# Reading a minibinder's interface with MshK, side chain by side chain

The starting design was a 94-residue minibinder set against MshK, an MSHA biogenesis protein from Vibrionaceae. All structures and binding outcomes here were computed, not measured.

Target sequence: MGGSGGGYTPSGSNTECRRLEFQANLNSPQAAIAALNVGDLLPVVLQQRVVTVLHNGSPIGSITGPRIQRLVSCIENGYSYEAEVVFVSGGTCAVMVRCDE

Starting binder: SKFKGYIFSEKNTADLARIFRIKAAEMGPMKDPAEIFVNAFKEMMKNNGIDIPLSDDDTHLLVDAFDDVYKSKKSVYDLSYADMREILRRFAAQ

Modelled complex:
Amino acid sequence: MGGSGGGYTPSGSNTECRRLEFQANLNSPQAAIAALNVGDLLPVVLQQRVVTVLHNGSPIGSITGPRIQRLVSCIENGYSYEAEVVFVSGGTCAVMVRCDE
Amino acid sequence: SKFKGYIFSEKNTADLARIFRIKAAEMGPMKDPAEIFVNAFKEMMKNNGIDIPLSDDDTHLLVDAFDDVYKSKKSVYDLSYADMREILRRFAAQ
């Protein structure tokens, strides 16, 4: 059960945030994606309003699409997300985004 | 939402289905199927002269309606015309 004051947890919790899961291609992928393996778990962070995936503390790509506003809202409400690498080849990297909890 | 109670015509639904299949082939297997559907929906609206922008809230409702139907499917190619009509019905019910 995660949370901070008012924005978390079982009663009245935002189950939409905990259930938010989707596949996405990384936008603006960095060359470092070549070091990734399928199954790697990478932090998803909000940097200057951009949903950014980190590898070893450095941005390796970003996530966009129709689910992003809900993801941003959920991150701002204290939910944490990670990106599991599901495909990496030829400069393309796809991840499955899901809530840590 | 702006679309609550809206009735999508058979022509609009057929256009949506045609566009969705084209975009699914173009955008590739790594795209979120919901993104493909939202993009197809926007193009269908444009093609029919319906100049109603999707707000973030409307987009969330459309994605939710899509997910409800798509969760039982194995691929974008399993999404039938009847499925897309049901997505639109769910969307307009919200």

The binder's second and third helices gathered around target P66, touching it through E35, V38, T59 and V63. Binder D32 and D67 formed salt bridges with target R67, and binder D64 paired with target R70. Nearby, binder D56 and H60 rested against target Q69, while M30 reached from a binder loop to the target's strands.

Each step modified the parent sequence, meaning the best design up to that point. Changes were carried forward only when predicted binding improved.

## 1. D32->V and D67->G

Binder D32, in the loop, and D67, in helix 3, both paired with target R67. The variant with valine and glycine in their places was predicted to bind less tightly than the parent sequence. It had no reliable pose, but neither replacement could offset arginine's positive charge, a likely reason for the loss.

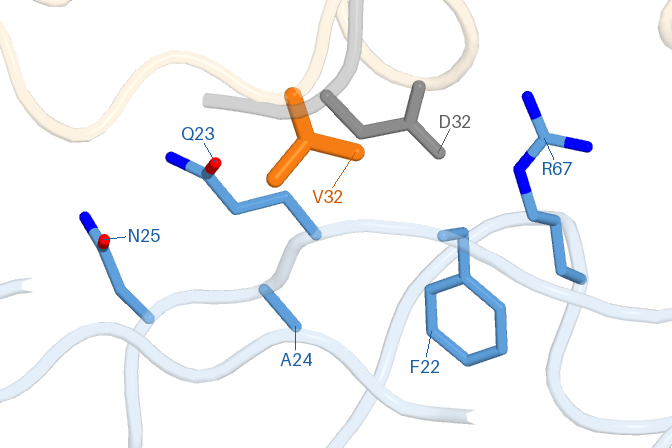
D32->V overlaid on the parent's pose near target F22 to N25 and R67, with the old side chain gray, the new one orange and target residues blue. Each close-up shows one of several predicted models, with close polar atoms joined by dashes; the text follows the consensus of the predictions, so the two can differ.

## 2. D32->E and D67->Y

The same partners of target R67 became a longer acid and an aromatic residue. Owing to these changes, the modelled complex weakened. Its geometry was uncertain, and the cost could have come from extra length at position 32, lost charge at 67, or both.

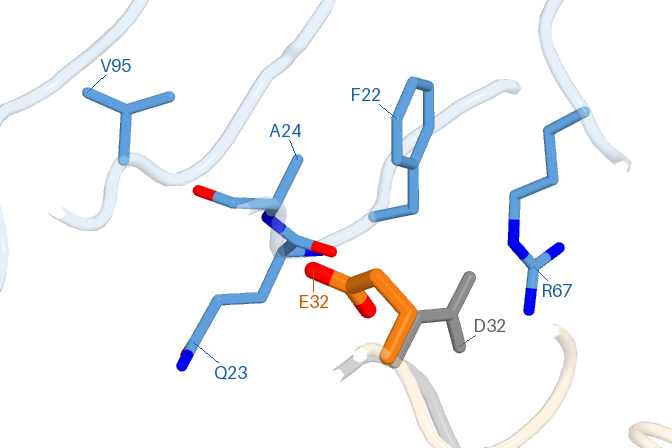
D32->E overlaid on the parent's pose, near target F22, Q23, A24 and R67.

## 3. E35->Y and T59->V

Binder E35 in helix 2 and T59 in helix 3 both lay against target P66. Relative to the parent sequence, this pair of changes was expected to bind worse. No dependable contacts emerged. Tyrosine may have been too bulky, or threonine's hydroxyl may have mattered.

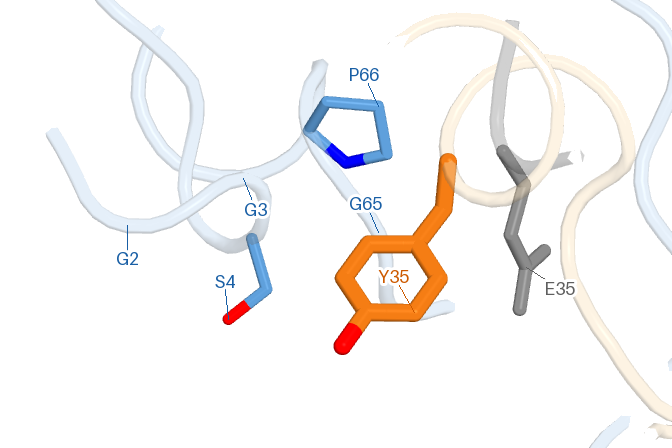
E35->Y with target G2, G3, S4, G65 and P66.

## 4. E35->W and H60->I

Binder E35 touched target P66, while H60, in helix 3, met target Q69 and R70. Following their replacement, the complex showed impaired binding in the prediction. The binder's placement was unresolved, though isoleucine seemed a poor match for such polar neighbours, and tryptophan added considerable bulk.

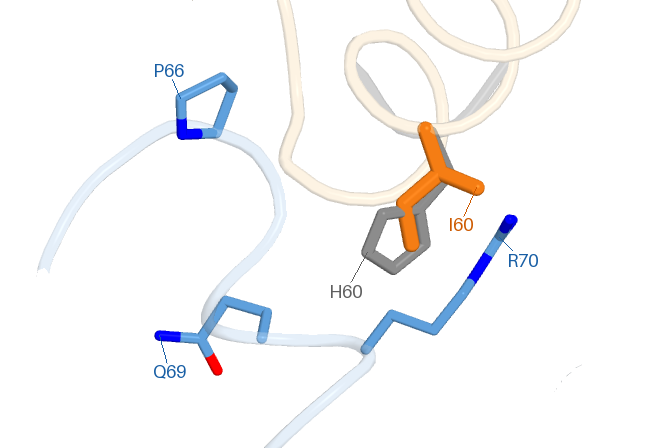
H60->I overlaid on the parent's pose, beside target P66, Q69 and R70.

## 5. P29->L

Binder P29, in the loop, only grazed target Q23. With leucine there, predicted affinity fell. No clear pose emerged, and so faint a contact did not explain the result. Proline restricts the backbone, so it may have helped shape the loop.

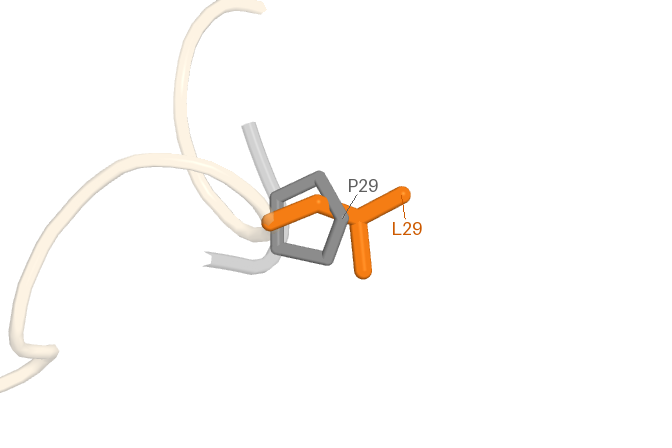
P29->L overlaid on the parent's pose, with no target residue near enough to draw.

## 6. D56->N and D67->Y

These changes neutralized binder D56, which leaned on target Q69, and D67, which paired with target R67. The variant was predicted to hold MshK less tightly than the parent sequence. Its contacts could not be trusted. Losing the salt bridge was a plausible cause, though neither change was tested alone.

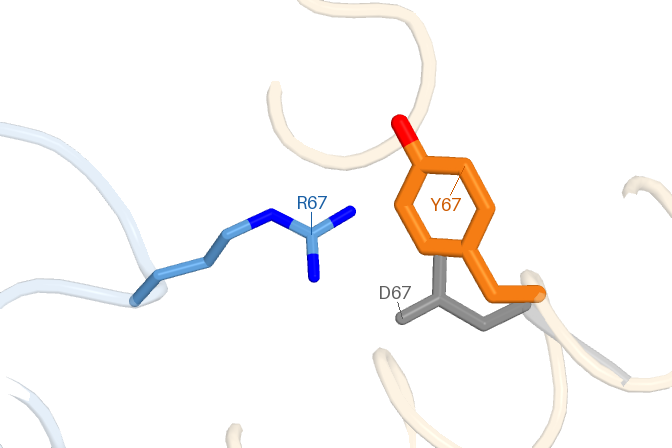
D67->Y overlaid on the parent's pose, next to target R67.

## 7. E35->D

This change shortened the binder side chain resting on target P66 by one carbon and kept its charge. The computed complex weakened as a result. There was no convincing pose to inspect, but charge alone appeared insufficient: glutamate's extra reach probably helped it meet the proline ring.

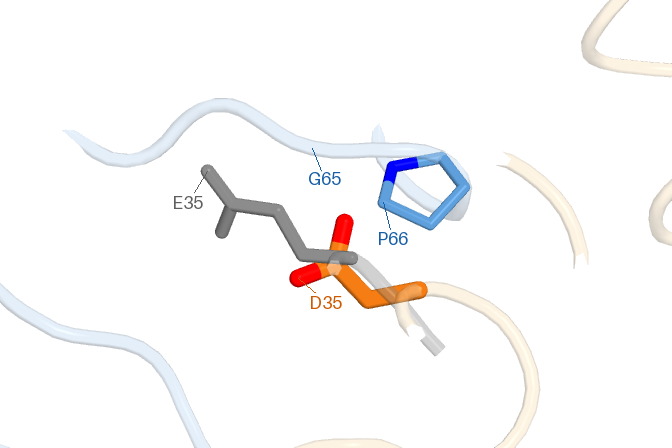
E35->D beside target G65 and P66.

## 8. E35->Q and V63->I

Binder E35 bordered target P66, and V63, in helix 3, touched both P66 and R67. Compared with the parent sequence, the variant was predicted to bind worse. Its position remained uncertain. Either the lost charge or isoleucine's added carbon could have disturbed the fit.

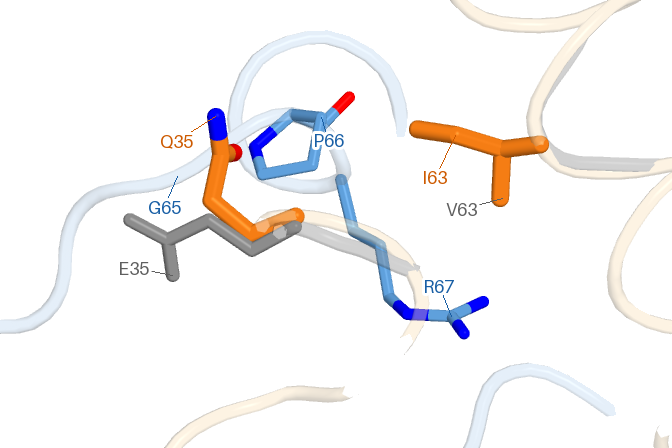
V63->I and E35->Q overlaid on the parent's pose, around target G65, P66 and R67.

## 9. D56->T and T59->Y

About a turn apart on helix 3, binder D56 and T59 contacted target Q69 and P66, respectively. After both were replaced, modelled binding was impaired. No reliable arrangement was found. Tyrosine may have crowded the proline, although removing an acid near this basic patch could also have hurt.

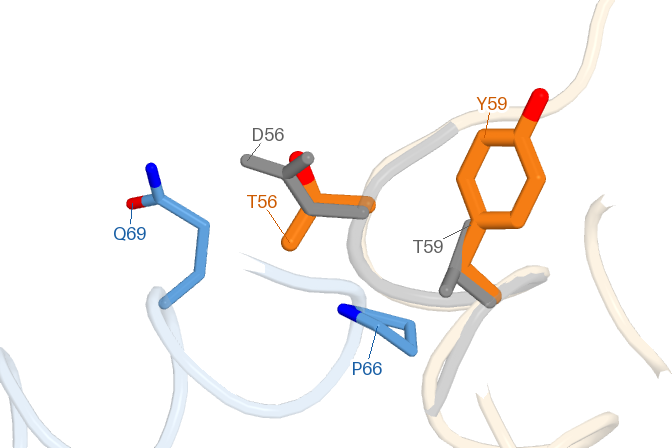
D56->T and T59->Y overlaid on the parent's pose, with target P66 and Q69.

## 10. H60->F

Binder H60 lay against target Q69 and R70. When phenylalanine took its place, computed affinity dropped. The new contacts were unclear, but the change kept a ring while removing its ability to hydrogen bond, suggesting that polarity mattered here.

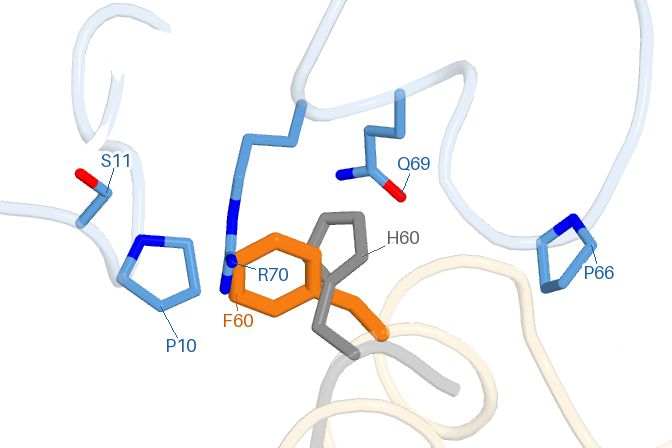
H60->F with target P10, S11, P66, Q69 and R70.

## 11. H60->D

The same binder histidine, beside target Q69 and R70, became aspartate. This variant was predicted to bind more tightly than the parent sequence.

D60 hydrogen bonded to target Q69 and rested against R70, and binder D57 also gained a hydrogen bond to Q69. A small, negative hydrogen bond acceptor probably suited the neighbouring amide and arginine, consistent with the poorer showing of variants carrying phenylalanine or isoleucine. H60->D was carried forward.

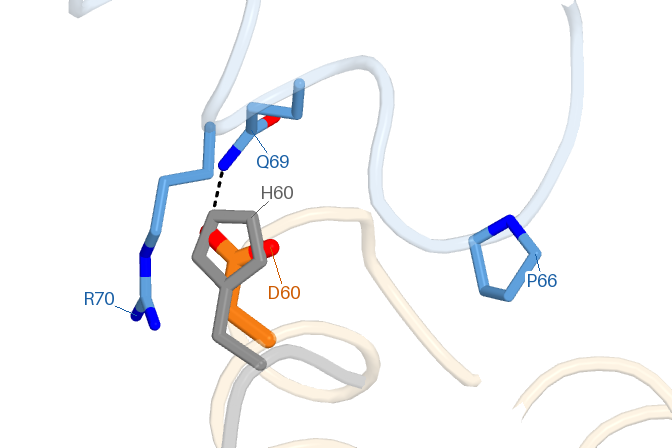
H60->D beside target P66, Q69 and R70.

## 12. D67->T

Binder D67, a salt bridge partner of target R67, was changed on its own. Owing to the threonine, the predicted complex weakened sharply. It had no trustworthy pose. Every variant lacking this acid had fared worse, and this isolated change pointed to the charge pair as a likely reason.

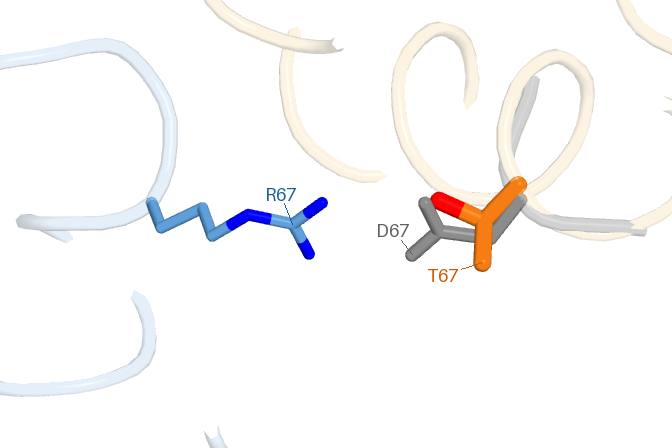
D67->T overlaid on the parent's pose, next to target R67.

## 13. D32->W

Binder D32 both pressed against target R67 and paired with its charge. Relative to the parent sequence, the tryptophan variant was expected to bind far worse. Its placement was doubtful. Together with the valine and glutamate variants, it suggested that this loop position favored a short acid.

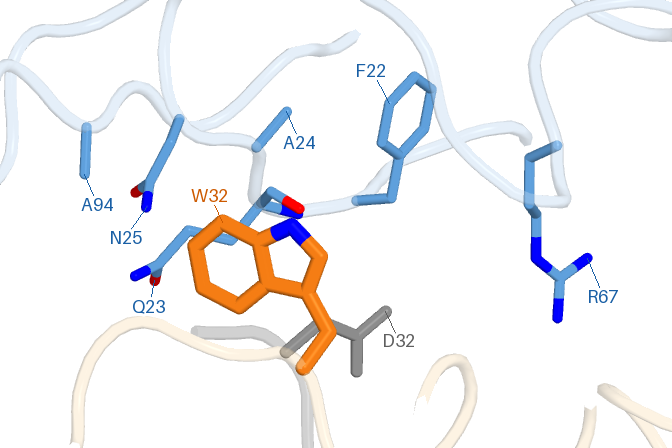
D32->W among target F22 to N25, R67 and A94.

## 14. A34->M

Binder A34, in helix 2, made only glancing contact with target P66 and R67. Following the change to methionine, computed binding was severely impaired. No firm pose showed why, but there may have been room for little more than alanine's methyl group.

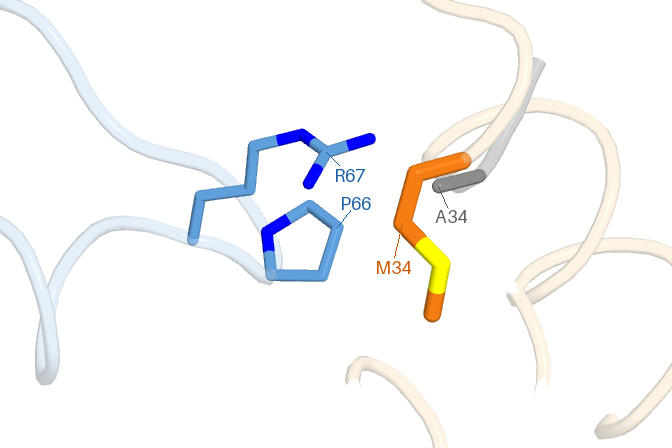
A34->M beside target P66 and R67.

## 15. V38->K

Binder V38, in helix 2, offered a nonpolar surface to target P66. With lysine substituted, predicted affinity fell steeply. The binder could not be placed with confidence. A long, charged side chain probably covered the proline poorly, and brought positive charge toward an already basic patch.

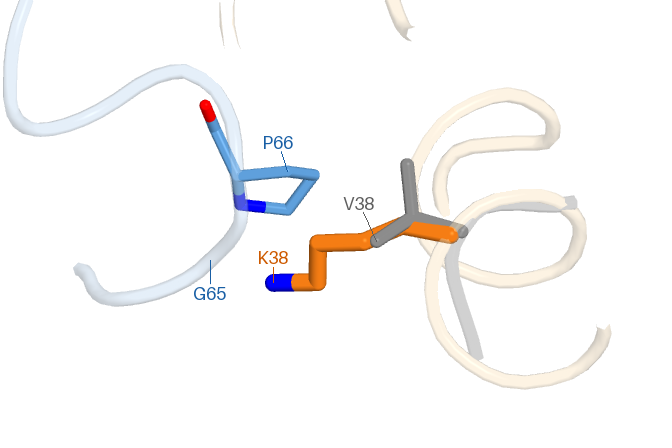
V38->K overlaid on the parent's pose, near target G65 and P66.

## 16. K31->A

Binder K31, in the loop, lightly brushed target Q23 and N25. The alanine variant was predicted to bind far more tightly than the parent sequence.

A31 merely skimmed N25, so direct contacts did not explain the gain. Removing lysine may have eased repulsion from the target's arginines or let the loop settle more readily. K31->A joined H60->D in the parent sequence.

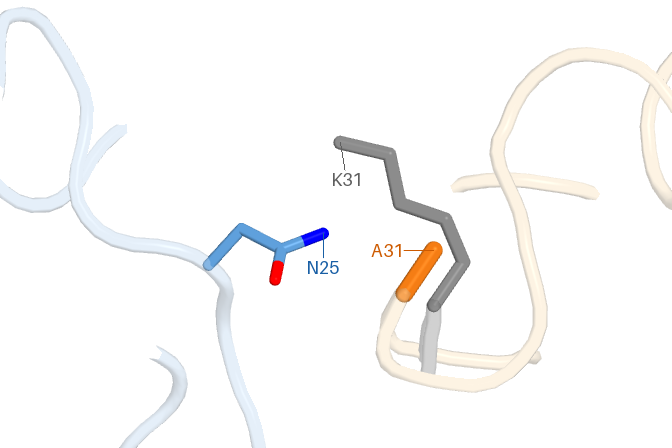
K31->A near target N25.

## 17. M30->Y and R89->K

Binder M30 lay on target F87 and A94, and by now its backbone hydrogen bonded to target Q23. Binder R89, in helix 4, had no consistent contact with MshK. With the two changes, the modelled complex strengthened.

Y30 kept methionine's contacts and also leaned against Q23. Binder P29 gained a backbone hydrogen bond to Q23, and binder D32 bonded to it backbone to backbone. K89 still made no lasting contact. The aromatic ring may have seated the loop against the target's strands, but the changes were not separated, so neither could take sole credit. Both were kept.

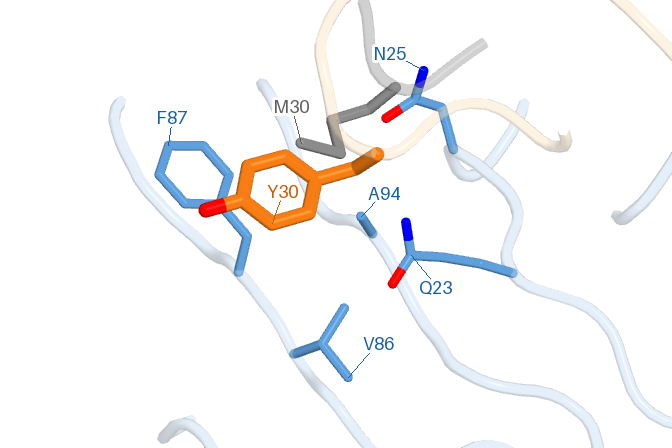
M30->Y with target Q23, N25, V86, F87 and A94.

## 18. V63->E

Binder V63 sat against target P66. Relative to the parent sequence, the glutamate variant was predicted to bind far worse. No dependable pose remained. Despite the arginines nearby, this position faced a nonpolar ring, where burying a charge was probably costly.

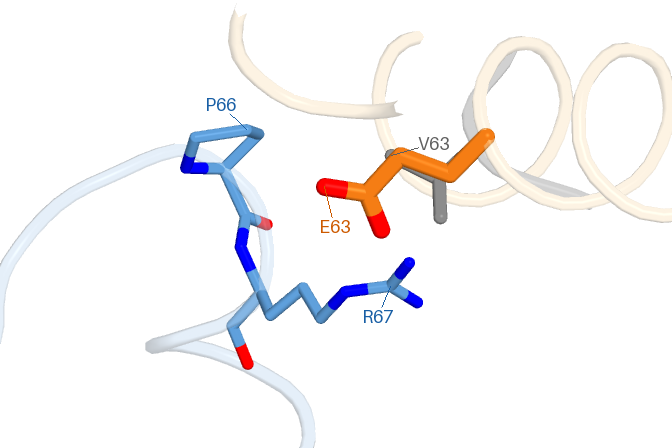
V63->E beside target P66 and R67.

## What MshK wants from a binder

The best design came from step 17. It carried M30->Y, K31->A, H60->D and R89->K, had a confidently modelled interface, and was predicted to bind far better than the start.

Final binder: SKFKGYIFSEKNTADLARIFRIKAAEMGPYADPAEIFVNAFKEMMKNNGIDIPLSDDDTDLLVDAFDDVYKSKKSVYDLSYADMREILKRFAAQ

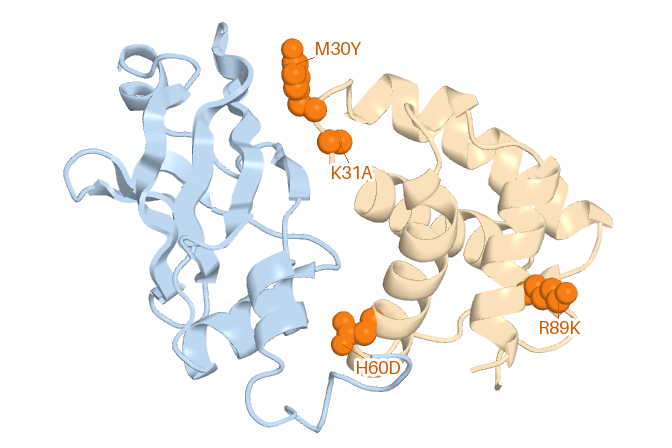
The whole final complex, with the target pale blue, the binder pale orange and side chains that differ from the start as orange spheres.

The predictions favor acids facing the target's arginines. Binder D32 and D67 paired with R67, and replacing either alone was very costly. Binder D64, never varied, paired with R70. At binder position 60, aspartate was preferred to histidine or phenylalanine; it still touched R70 in the final model, although its hydrogen bond to Q69 was no longer evident.

Around target P66, they favor a close fit: compact, nonpolar V38 and V63, a small A34, and the original E35 and T59. Charge at 38 or 63, bulk at 34 and a shorter acid at 35 all lowered predicted binding and are best avoided.

Along the target's strands, they favor a binder backbone that can hydrogen bond, as M27 did with target N25, and P29, Y30 and D32 did with target Q23. The preferred loop keeps proline at 29, has alanine in place of lysine at 31 and, on the evidence of a paired change, lays tyrosine at 30 across target F87 and A94.